# Side-chain substitutions in a nanobody against a DUF458 domain-containing protein

Target, a DUF458 domain-containing protein: MLKNNTIRTFNNAIISSNDFINRVKELNEEGLDIYIGTDSQVIKEKISIVTCVCFYKKGIKKNQIFYIKKRVPAKRYPTLRSRILFEAYTALEMALEMDPYINGKLTVHLDIGSDPIKCKTAKFEKELRMLVGSQGFGCEIKPNSWASSSIADKFTKS

Starting nanobody, numbered sequentially: QVQLQESGGGLVQAGGSLRLSCAASGGRFFFHMSAWFRQAPGKAREFAAGINTIVDETDYEDSVKGRFTISRDNAKNTMYLQMNSLKPEDTAVYYCAAVSTVFRESVRDESDYDYWGKGTQVTVSS

Predicted complex (target, then binder):
């Protein structure tokens, strides 16, 4: 993922994959935790998917956000289930690629709800928590999945 | 390094059945798309069966359709190939393969697969 895509800062500046990896190591050594979130939006015949990497620790004022944006044919993921799995698997790919460079906590955020009455995505919670947890990563869903629901969502619409 | 390992190959009489397994080791990984390829003696390696778990699709080469069934156990991170009604022309080395990225879409294209097993021999006698 990192070598084949343009990596951008929150302010849309481009960063090389090598510079990004060095920044990851630096921020991790400063004690920031890593949160990976994905969000996608269908626009015409394309799906825009954003993967964001958020460095955050309460009480540390050095938080930073990076993202990768890709577009794929919308017909590839025609159902709610395929869209949610595509987002989750994309976040996991990023998490696995970053894992060698960190010693700290890495948490995947998923844009799914927990209430089966109010949320169509709630039926996927157990499957996705098992998938993410089997890799040894933390997993958060709505309302605590701010990296996907707030941060990644911001970039899918622009 | 992630490594795939096949098991369950062997010698079987025509009309018999075998179940191949493909497990991964050597690190954390997952894959949404995986396949079985086979190489008969003196022939090029060819697609046999594939599965994409994001879209819940399976695909089969015509000569094995209805006889072979690909499946995956996500909890065990293991892929299976159930081979029934085996024929002498099914004799081959069977390879499991998996992608390294969610952005691969072609289940049949050998060049899309980044992880490969060493292969397991299946021999079907008449």
């Amino acid at each position: 993922m990192l070598k084949n895509n343009t990596i951008r800062t929150f302010n849309n500046a481009i960063i090389s994959s090598n510079d990004f990896i060095n920044r990851v190591k630096e921020l991790n050594e400063e004690g920031l935790d890593i949160y990976i979130g994905t969000d996608s939006q269908v626009i015409k015949e394309k799906i825009s998917i954003v993967t964001c990497v958020c460095f955050y620790k309460k009480g540390i004022k050095k938080n930073q956000i990076f993202y990768i944006k890709k577009r794929v044919p919308a017909k590839r993921y025609p159902t709610l289930r395929s869209r949610i799995l595509f987002e989750a698997y994309t976040a996991l790919e990023m998490a696995l690629e970053m894992d060698p460079y960190i010693n700290g906590k890495l948490t995947v955020h998923l844009d799914i709800g927990s209430d089966p009455i109010k949320c169509k995505t709630a039926k996927f919670e157990k499957e996705l928590r098992m998938l993410v947890g089997s890799q040894g990563f933390g997993c958060e869903i709505k309302p605590n999945s701010w990296a996907s629901s707030s941060i990644a969502d911001k970039f899918t619409k622009s | 390094q992630v490594q795939l390992q096949e098991s369950g190959g062997g010698l079987v009489q025509a009309g018999g059945s075998l179940r191949l397994s493909c497990a991964a080791s050597g690190g954390r990984f997952f894959f949404h798309m995986s396949a079985w390829f086979r190489q008969a003696p003196g022939k090029a390696r060819e697609f046999a069966a594939g599965i994409n778990t994001i879209v819940d699709e399976t695909d089969y080469e015509d000569s094995v359709k209805g006889r072979f069934t690909i499946s995956r156990d996500n909890a065990k991170n293991t892929m299976y190939l159930q081979m029934n009604s085996l024929k002498p022309e099914d004799t081959a080395v069977y390879y499991c393969a998996a992608v390294s990225t969610v952005f691969r879409e072609s289940v049949r294209d050998e060049s899309d697969y980044d992880y490969w097993g060493k292969g397991t021999q299946v021999t079907v006698s008449s």

All structures and binding effects here are computed, and would need experiments to confirm them.

## CDR1 and CDR3 around target Tyr89 and Glu93

The first variant is Phe29→Asp + Thr101→Gln. Binder Phe29 makes a backbone hydrogen bond to target Gln135, and Thr101 hydrogen-bonds to target Glu93. With this pair, the nanobody is expected to bind far less avidly. No reliable bound arrangement emerges, so neither substitution can be singled out. The starting design remains the baseline, the best design so far.

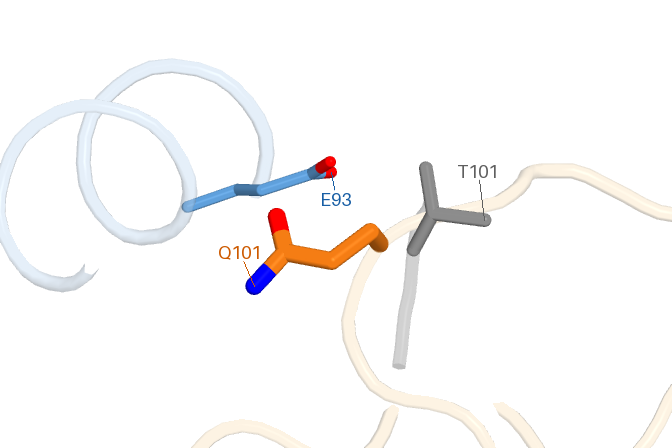
Thr101→Gln laid onto the earlier pose beside target Glu93, with the old side chain gray, the new one orange and the target blue. Here and below, any dashes link polar atoms that lie close in one sampled model; the discussion ignores those that don't recur across predictions.

Next is Phe30→Leu + Val102→Leu. Phe30 rests against target Tyr89, Leu92 and Leu96; Val102 contacts target Phe86, Tyr89 and Thr90 and makes a backbone hydrogen bond to Glu93. Compared with the baseline, predicted binding is much looser, with no trustworthy pose. Both replacements are hydrophobic, so shape probably matters at one or both sites.

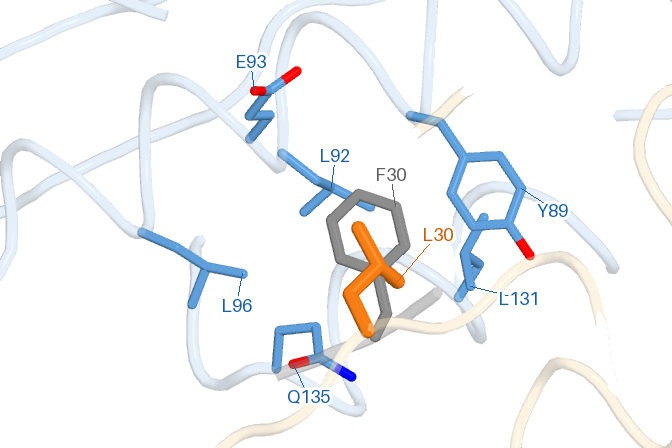
Phe30→Leu among target Tyr89, Leu92, Leu96 and Leu131.

As for Arg104→Ala, which replaces a CDR3 residue with no stable target contact, the model predicts tighter binding, and it joins the baseline. Alanine makes no lasting contact either, so contacts don't explain the gain.

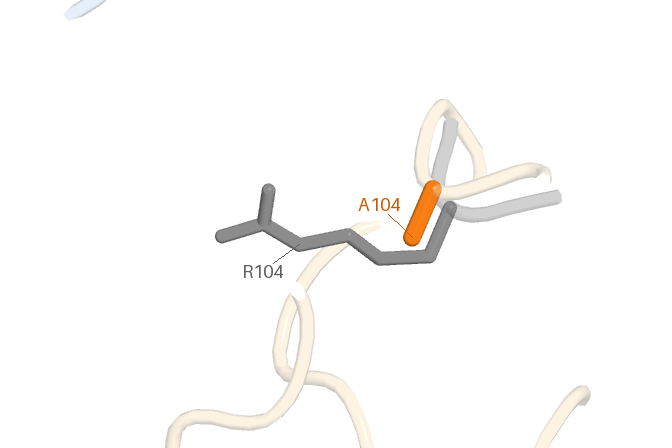
Arg104→Ala, with no target residue close enough to draw.

## CDR2 and CDR3 near target Tyr77 and Phe86

Val55→Ala + Val102→Thr alters a CDR2 contact with target Tyr77 and the valine lying on target Phe86, Tyr89 and Thr90. With these, the binder is predicted to bind less avidly. Both positions keep their partners and Thr102 adds hydrogen bonds to target Thr90 and Glu93, but binder Asp56 loses its salt bridge to target Arg81. That loss may outweigh the added bonds.

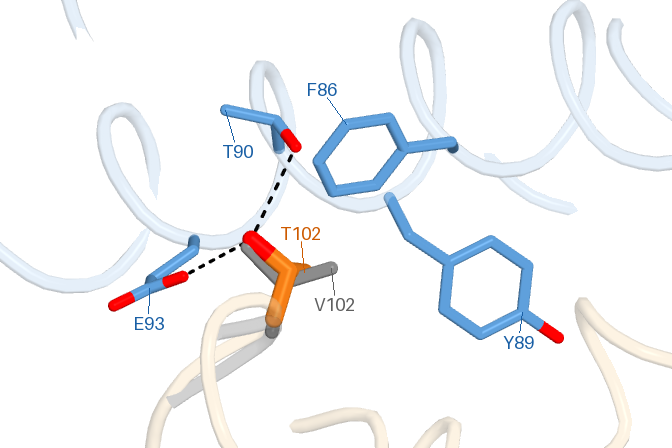
Val102→Thr beside target Phe86, Tyr89, Thr90 and Glu93.

In Ile54→Arg + Glu105→Arg, the original isoleucine nestles among target Tyr77, Ser82, Leu85, Phe86 and Tyr89, while the glutamate forms a salt bridge with target Arg76. Relative to the baseline, computed binding is far looser, and the binder cannot be placed reliably. A charge in a largely hydrophobic patch and repulsion from Arg76 are both plausible causes.

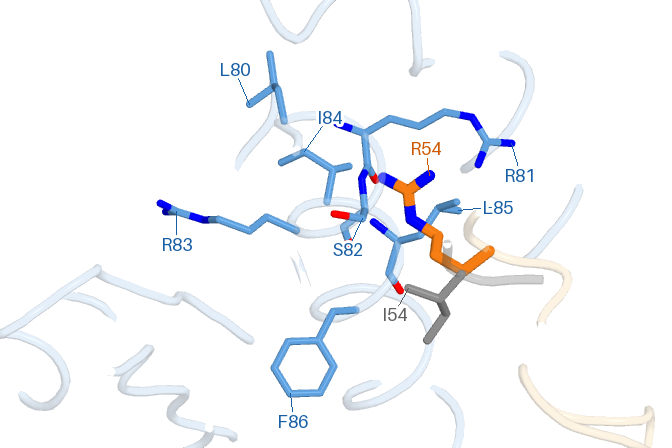
Ile54→Arg laid onto the earlier pose near target Ser82, Leu85 and Phe86.

## CDR3 and the neighboring loops

Phe29→Tyr + Val102→Thr revisits the valine on target Phe86, Tyr89 and Thr90, along with a phenylalanine that only grazes target Gln135 in this baseline. For this pair, predicted binding is about the same, so neither is kept. Tyr29 makes a backbone hydrogen bond to Gln135. Thr102 again hydrogen-bonds to target Thr90 and Glu93 but leaves Phe86, perhaps an even trade.

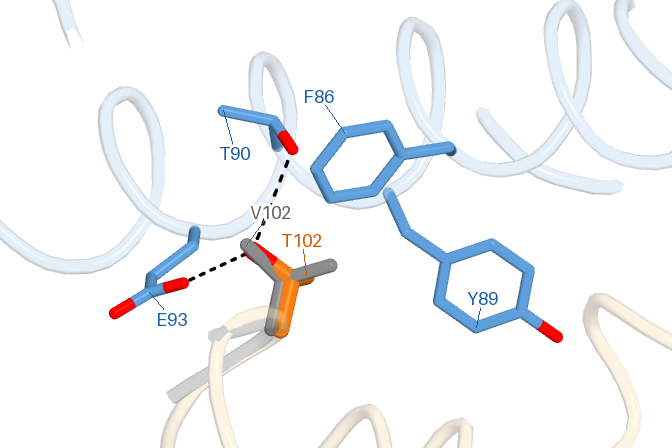
Val102→Thr with target Phe86, Tyr89, Thr90 and Glu93 around it.

Ser100→Arg + Phe103→Tyr replaces a serine brushing target Glu93 and a ring against target Met1, Ile49, Lys70, Val72 and Phe86. With both, the nanobody is expected to bind much as before, and the baseline stays. Arg100 only skims target Glu93 and Glu97, while Tyr103 retains Met1, Lys70 and Phe86. The added charge forms no salt bridge, which may be why it buys little.

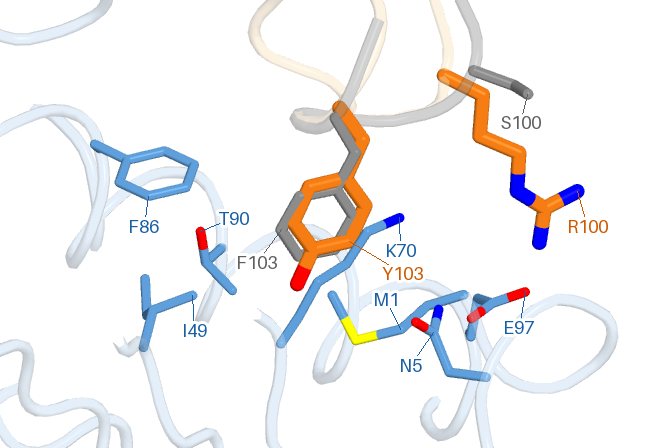
Ser100→Arg + Phe103→Tyr near target Met1, Lys70, Phe86 and Glu97.

Val99→Thr + Asp112→Glu changes CDR3 residues without persistent target contacts. Against the baseline, it gives roughly equivalent modelled binding and is set aside. Neither new residue engages the target, and shifts elsewhere may cancel: binder Phe30 gains target Phe137, for example, while binder Thr101 loses its hydrogen bond to Glu93.

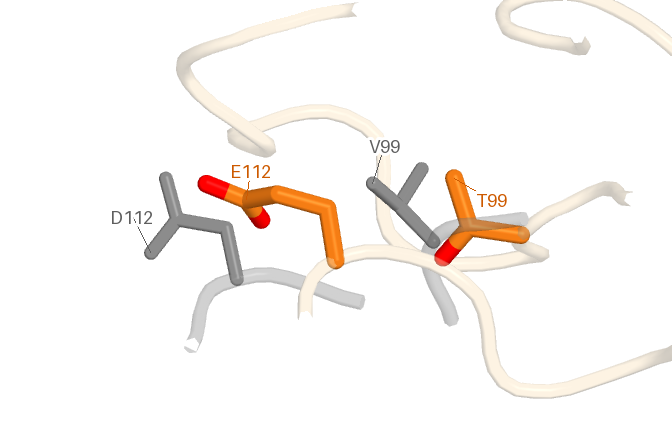
Val99→Thr + Asp112→Glu, with no target residue near enough to show.

Then comes Thr53→Val + Asp109→Asn. Thr53 in CDR2 hydrogen-bonds to target Tyr89; Asp109 in CDR3 has no steady partner. Here the prediction is tighter binding, and both are carried forward. Val53 now packs against Tyr89, while Asn109 remains unengaged. The aromatic ring may prefer a methyl neighbor to a hydroxyl, although removing the charge at 109 could also contribute.

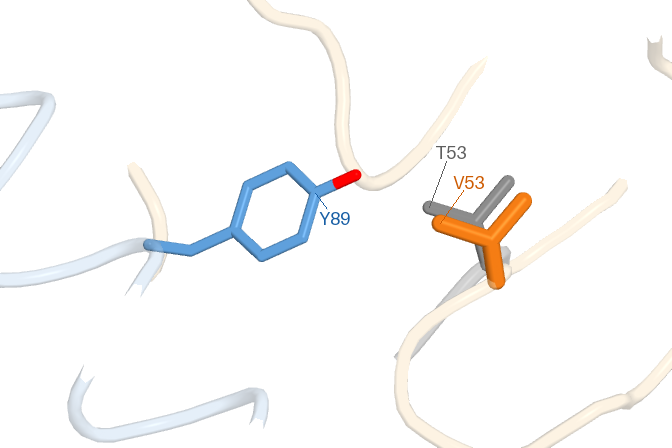
Thr53→Val beside target Tyr89.

Ile54→Thr + Phe103→Tyr changes the isoleucine spanning target Tyr77, Ser82, Leu85, Phe86 and Tyr89, and the ring on target Lys70, Val72 and Phe86. With these substitutions, the binder is predicted to bind far less avidly. Tyr103 keeps those partners, but Thr54 loses Tyr89. Since Tyr103 appeared earlier in a neutral pair, the smaller, more polar residue at 54 is the likelier cause.

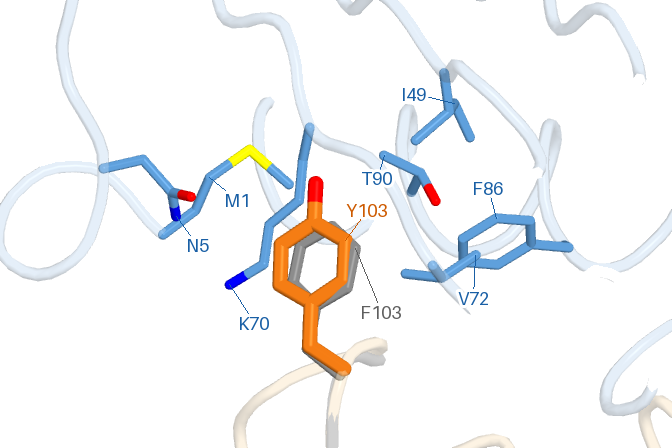
Phe103→Tyr near target Lys70, Val72 and Phe86.

## CDR1 toward target Gln135

In Arg28→Lys + Val102→Ile, the valine on target Phe86, Tyr89 and Thr90 grows by a carbon. Binder Arg28 lies against target Leu96, Gln135 and Phe137, pairs with Asp99 and hydrogen-bonds to the Gln135 backbone. Compared with the baseline, computed binding is looser. Lys28 preserves the polar interactions but loses Leu96 and Phe137, while Ile102 keeps valine's contacts. Arginine's flat guanidinium may pack better, or isoleucine may crowd its site.

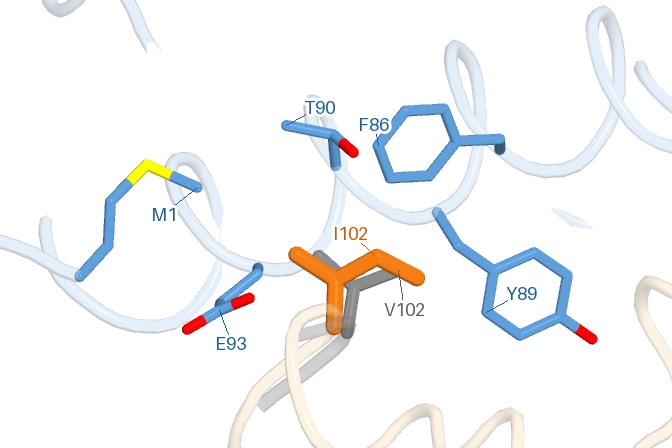
Val102→Ile against target Phe86, Tyr89, Thr90 and Glu93.

Phe30→Ile + Phe31→Ser removes one ring contacting target Tyr89, Leu92 and Gln135 and another that scarcely reaches Tyr89. This variant is predicted to bind more tightly and becomes the baseline. Ile30 keeps those partners and adds target Leu131; Ser31 stays peripheral. A branched side chain may fit this hydrophobic surface well, but the earlier leucine pair fared poorly, and shedding Phe31 could matter too.

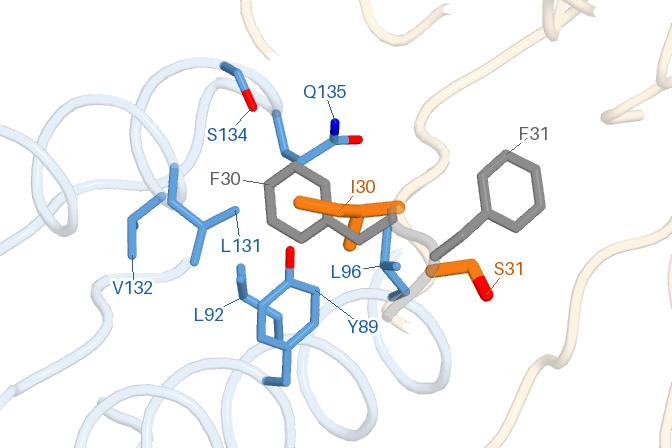
Phe30→Ile + Phe31→Ser near target Tyr89, Leu92, Leu131 and Gln135.

## CDR3 from target Lys70 to Leu96

For Phe103→Asp + Glu105→Thr, the original ring covers target Ile49, Lys70, Val72 and Phe86, and the glutamate pairs with target Arg76. With this combination, the nanobody is expected to bind more avidly, and both enter the baseline. Asp103 exchanges the ring's packing for a salt bridge to Lys70, while Thr105 touches Arg76 without one. Negative charge may be better placed at 103, though neither substitution is tested alone.

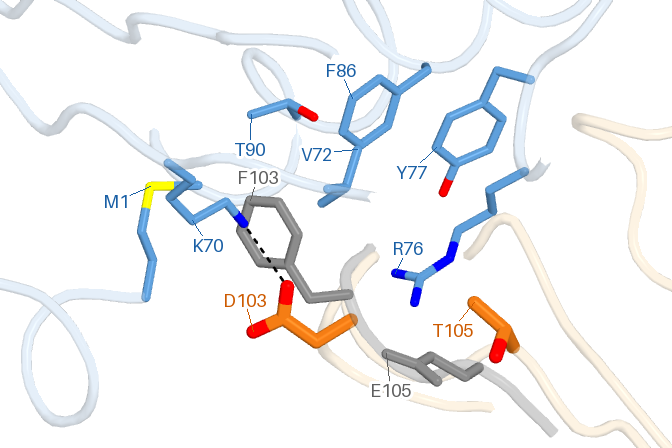
Phe103→Asp + Glu105→Thr near target Lys70, Val72, Arg76 and Phe86.

Ser100→Thr adds a methyl to a residue in faint contact with target Glu93. Relative to the baseline, modelled binding is about equivalent, so serine stays. Thr100 reaches target Leu96, but binder Thr101 swaps its Glu93 hydrogen bond for packing, possibly offsetting the gain.

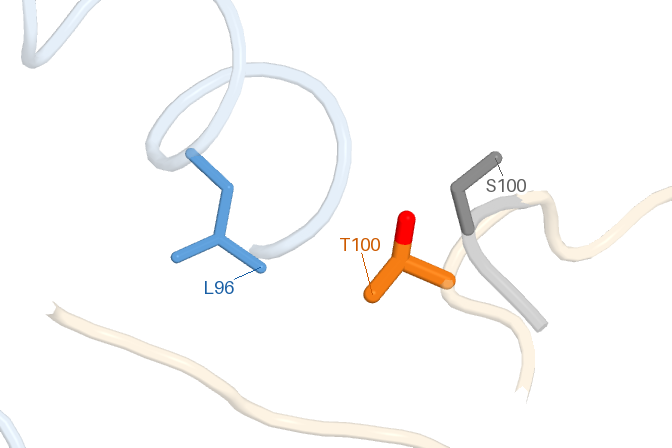
Ser100→Thr beside target Leu96.

## The edges near target Tyr89 and Arg81

Regarding Ser31→Thr, where serine just brushes target Tyr89, predicted binding is essentially unchanged and the baseline stands. Threonine's contact is equally marginal, so its methyl probably has little to do.

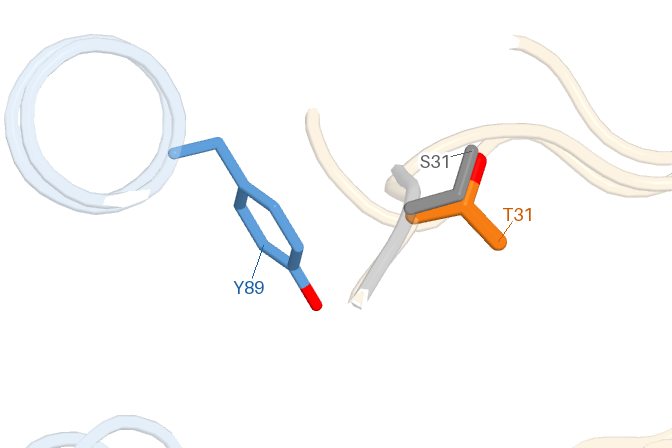
Ser31→Thr beside target Tyr89.

Ser31→Gly + Asp56→Tyr changes that same serine and the CDR2 aspartate paired with target Arg81. With both, the binder is predicted to bind less avidly. Tyr56 packs against and hydrogen-bonds to Arg81, and Gly31 still grazes Tyr89, but binder Ile30 loses target Leu92, Leu131 and Gln135. The missing salt bridge or a more flexible CDR1 could be responsible.

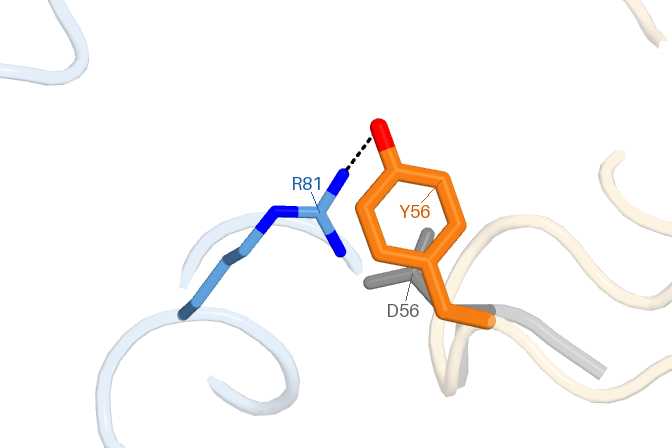
Asp56→Tyr beside target Arg81.

## The whole interface

The best design carries Phe30→Ile + Phe31→Ser + Thr53→Val + Phe103→Asp + Arg104→Ala + Glu105→Thr + Asp109→Asn. It is predicted to bind far better than the start, with a confidently modelled interface.

Its sequence: QVQLQESGGGLVQAGGSLRLSCAASGGRFISHMSAWFRQAPGKAREFAAGINVIVDETDYEDSVKGRFTISRDNAKNTMYLQMNSLKPEDTAVYYCAAVSTVDATSVRNESDYDYWGKGTQVTVSS

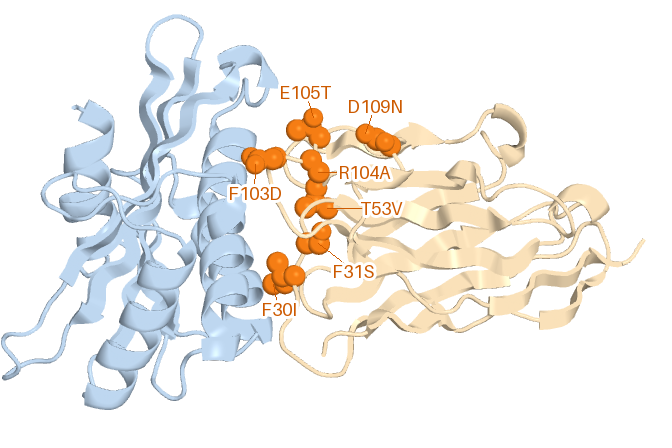
The whole complex, with the target pale blue, the binder pale orange and side chains that differ from the start as orange spheres.

The predictions favor a hydrophobic center of branched side chains, binder Ile30, Val53, Ile54 and Val102, gathered around target Tyr89 and its neighbors. Binder His32 also rests on Tyr89, and Val55 covers target Tyr77. Around this center they favor complementary charges: binder Arg28, Asp56 and Asp103 facing target Asp99, Arg81 and Lys70, respectively. Binder Thr101 and the Val102 backbone supply hydrogen bonds to target Glu93, and small residues suffice at binder positions 31, 104 and 105.

The cautions come from paired substitutions, so they are tentative. The predictions lean against polar or charged residues at binder position 54, anything larger than valine at 102, positive charge facing target Arg76, replacing Arg28 or Asp56, and combining Asp29 with Gln101. Overall, they favor close-fitting nonpolar side chains and well-placed salt bridges over simply adding hydrogen bonds.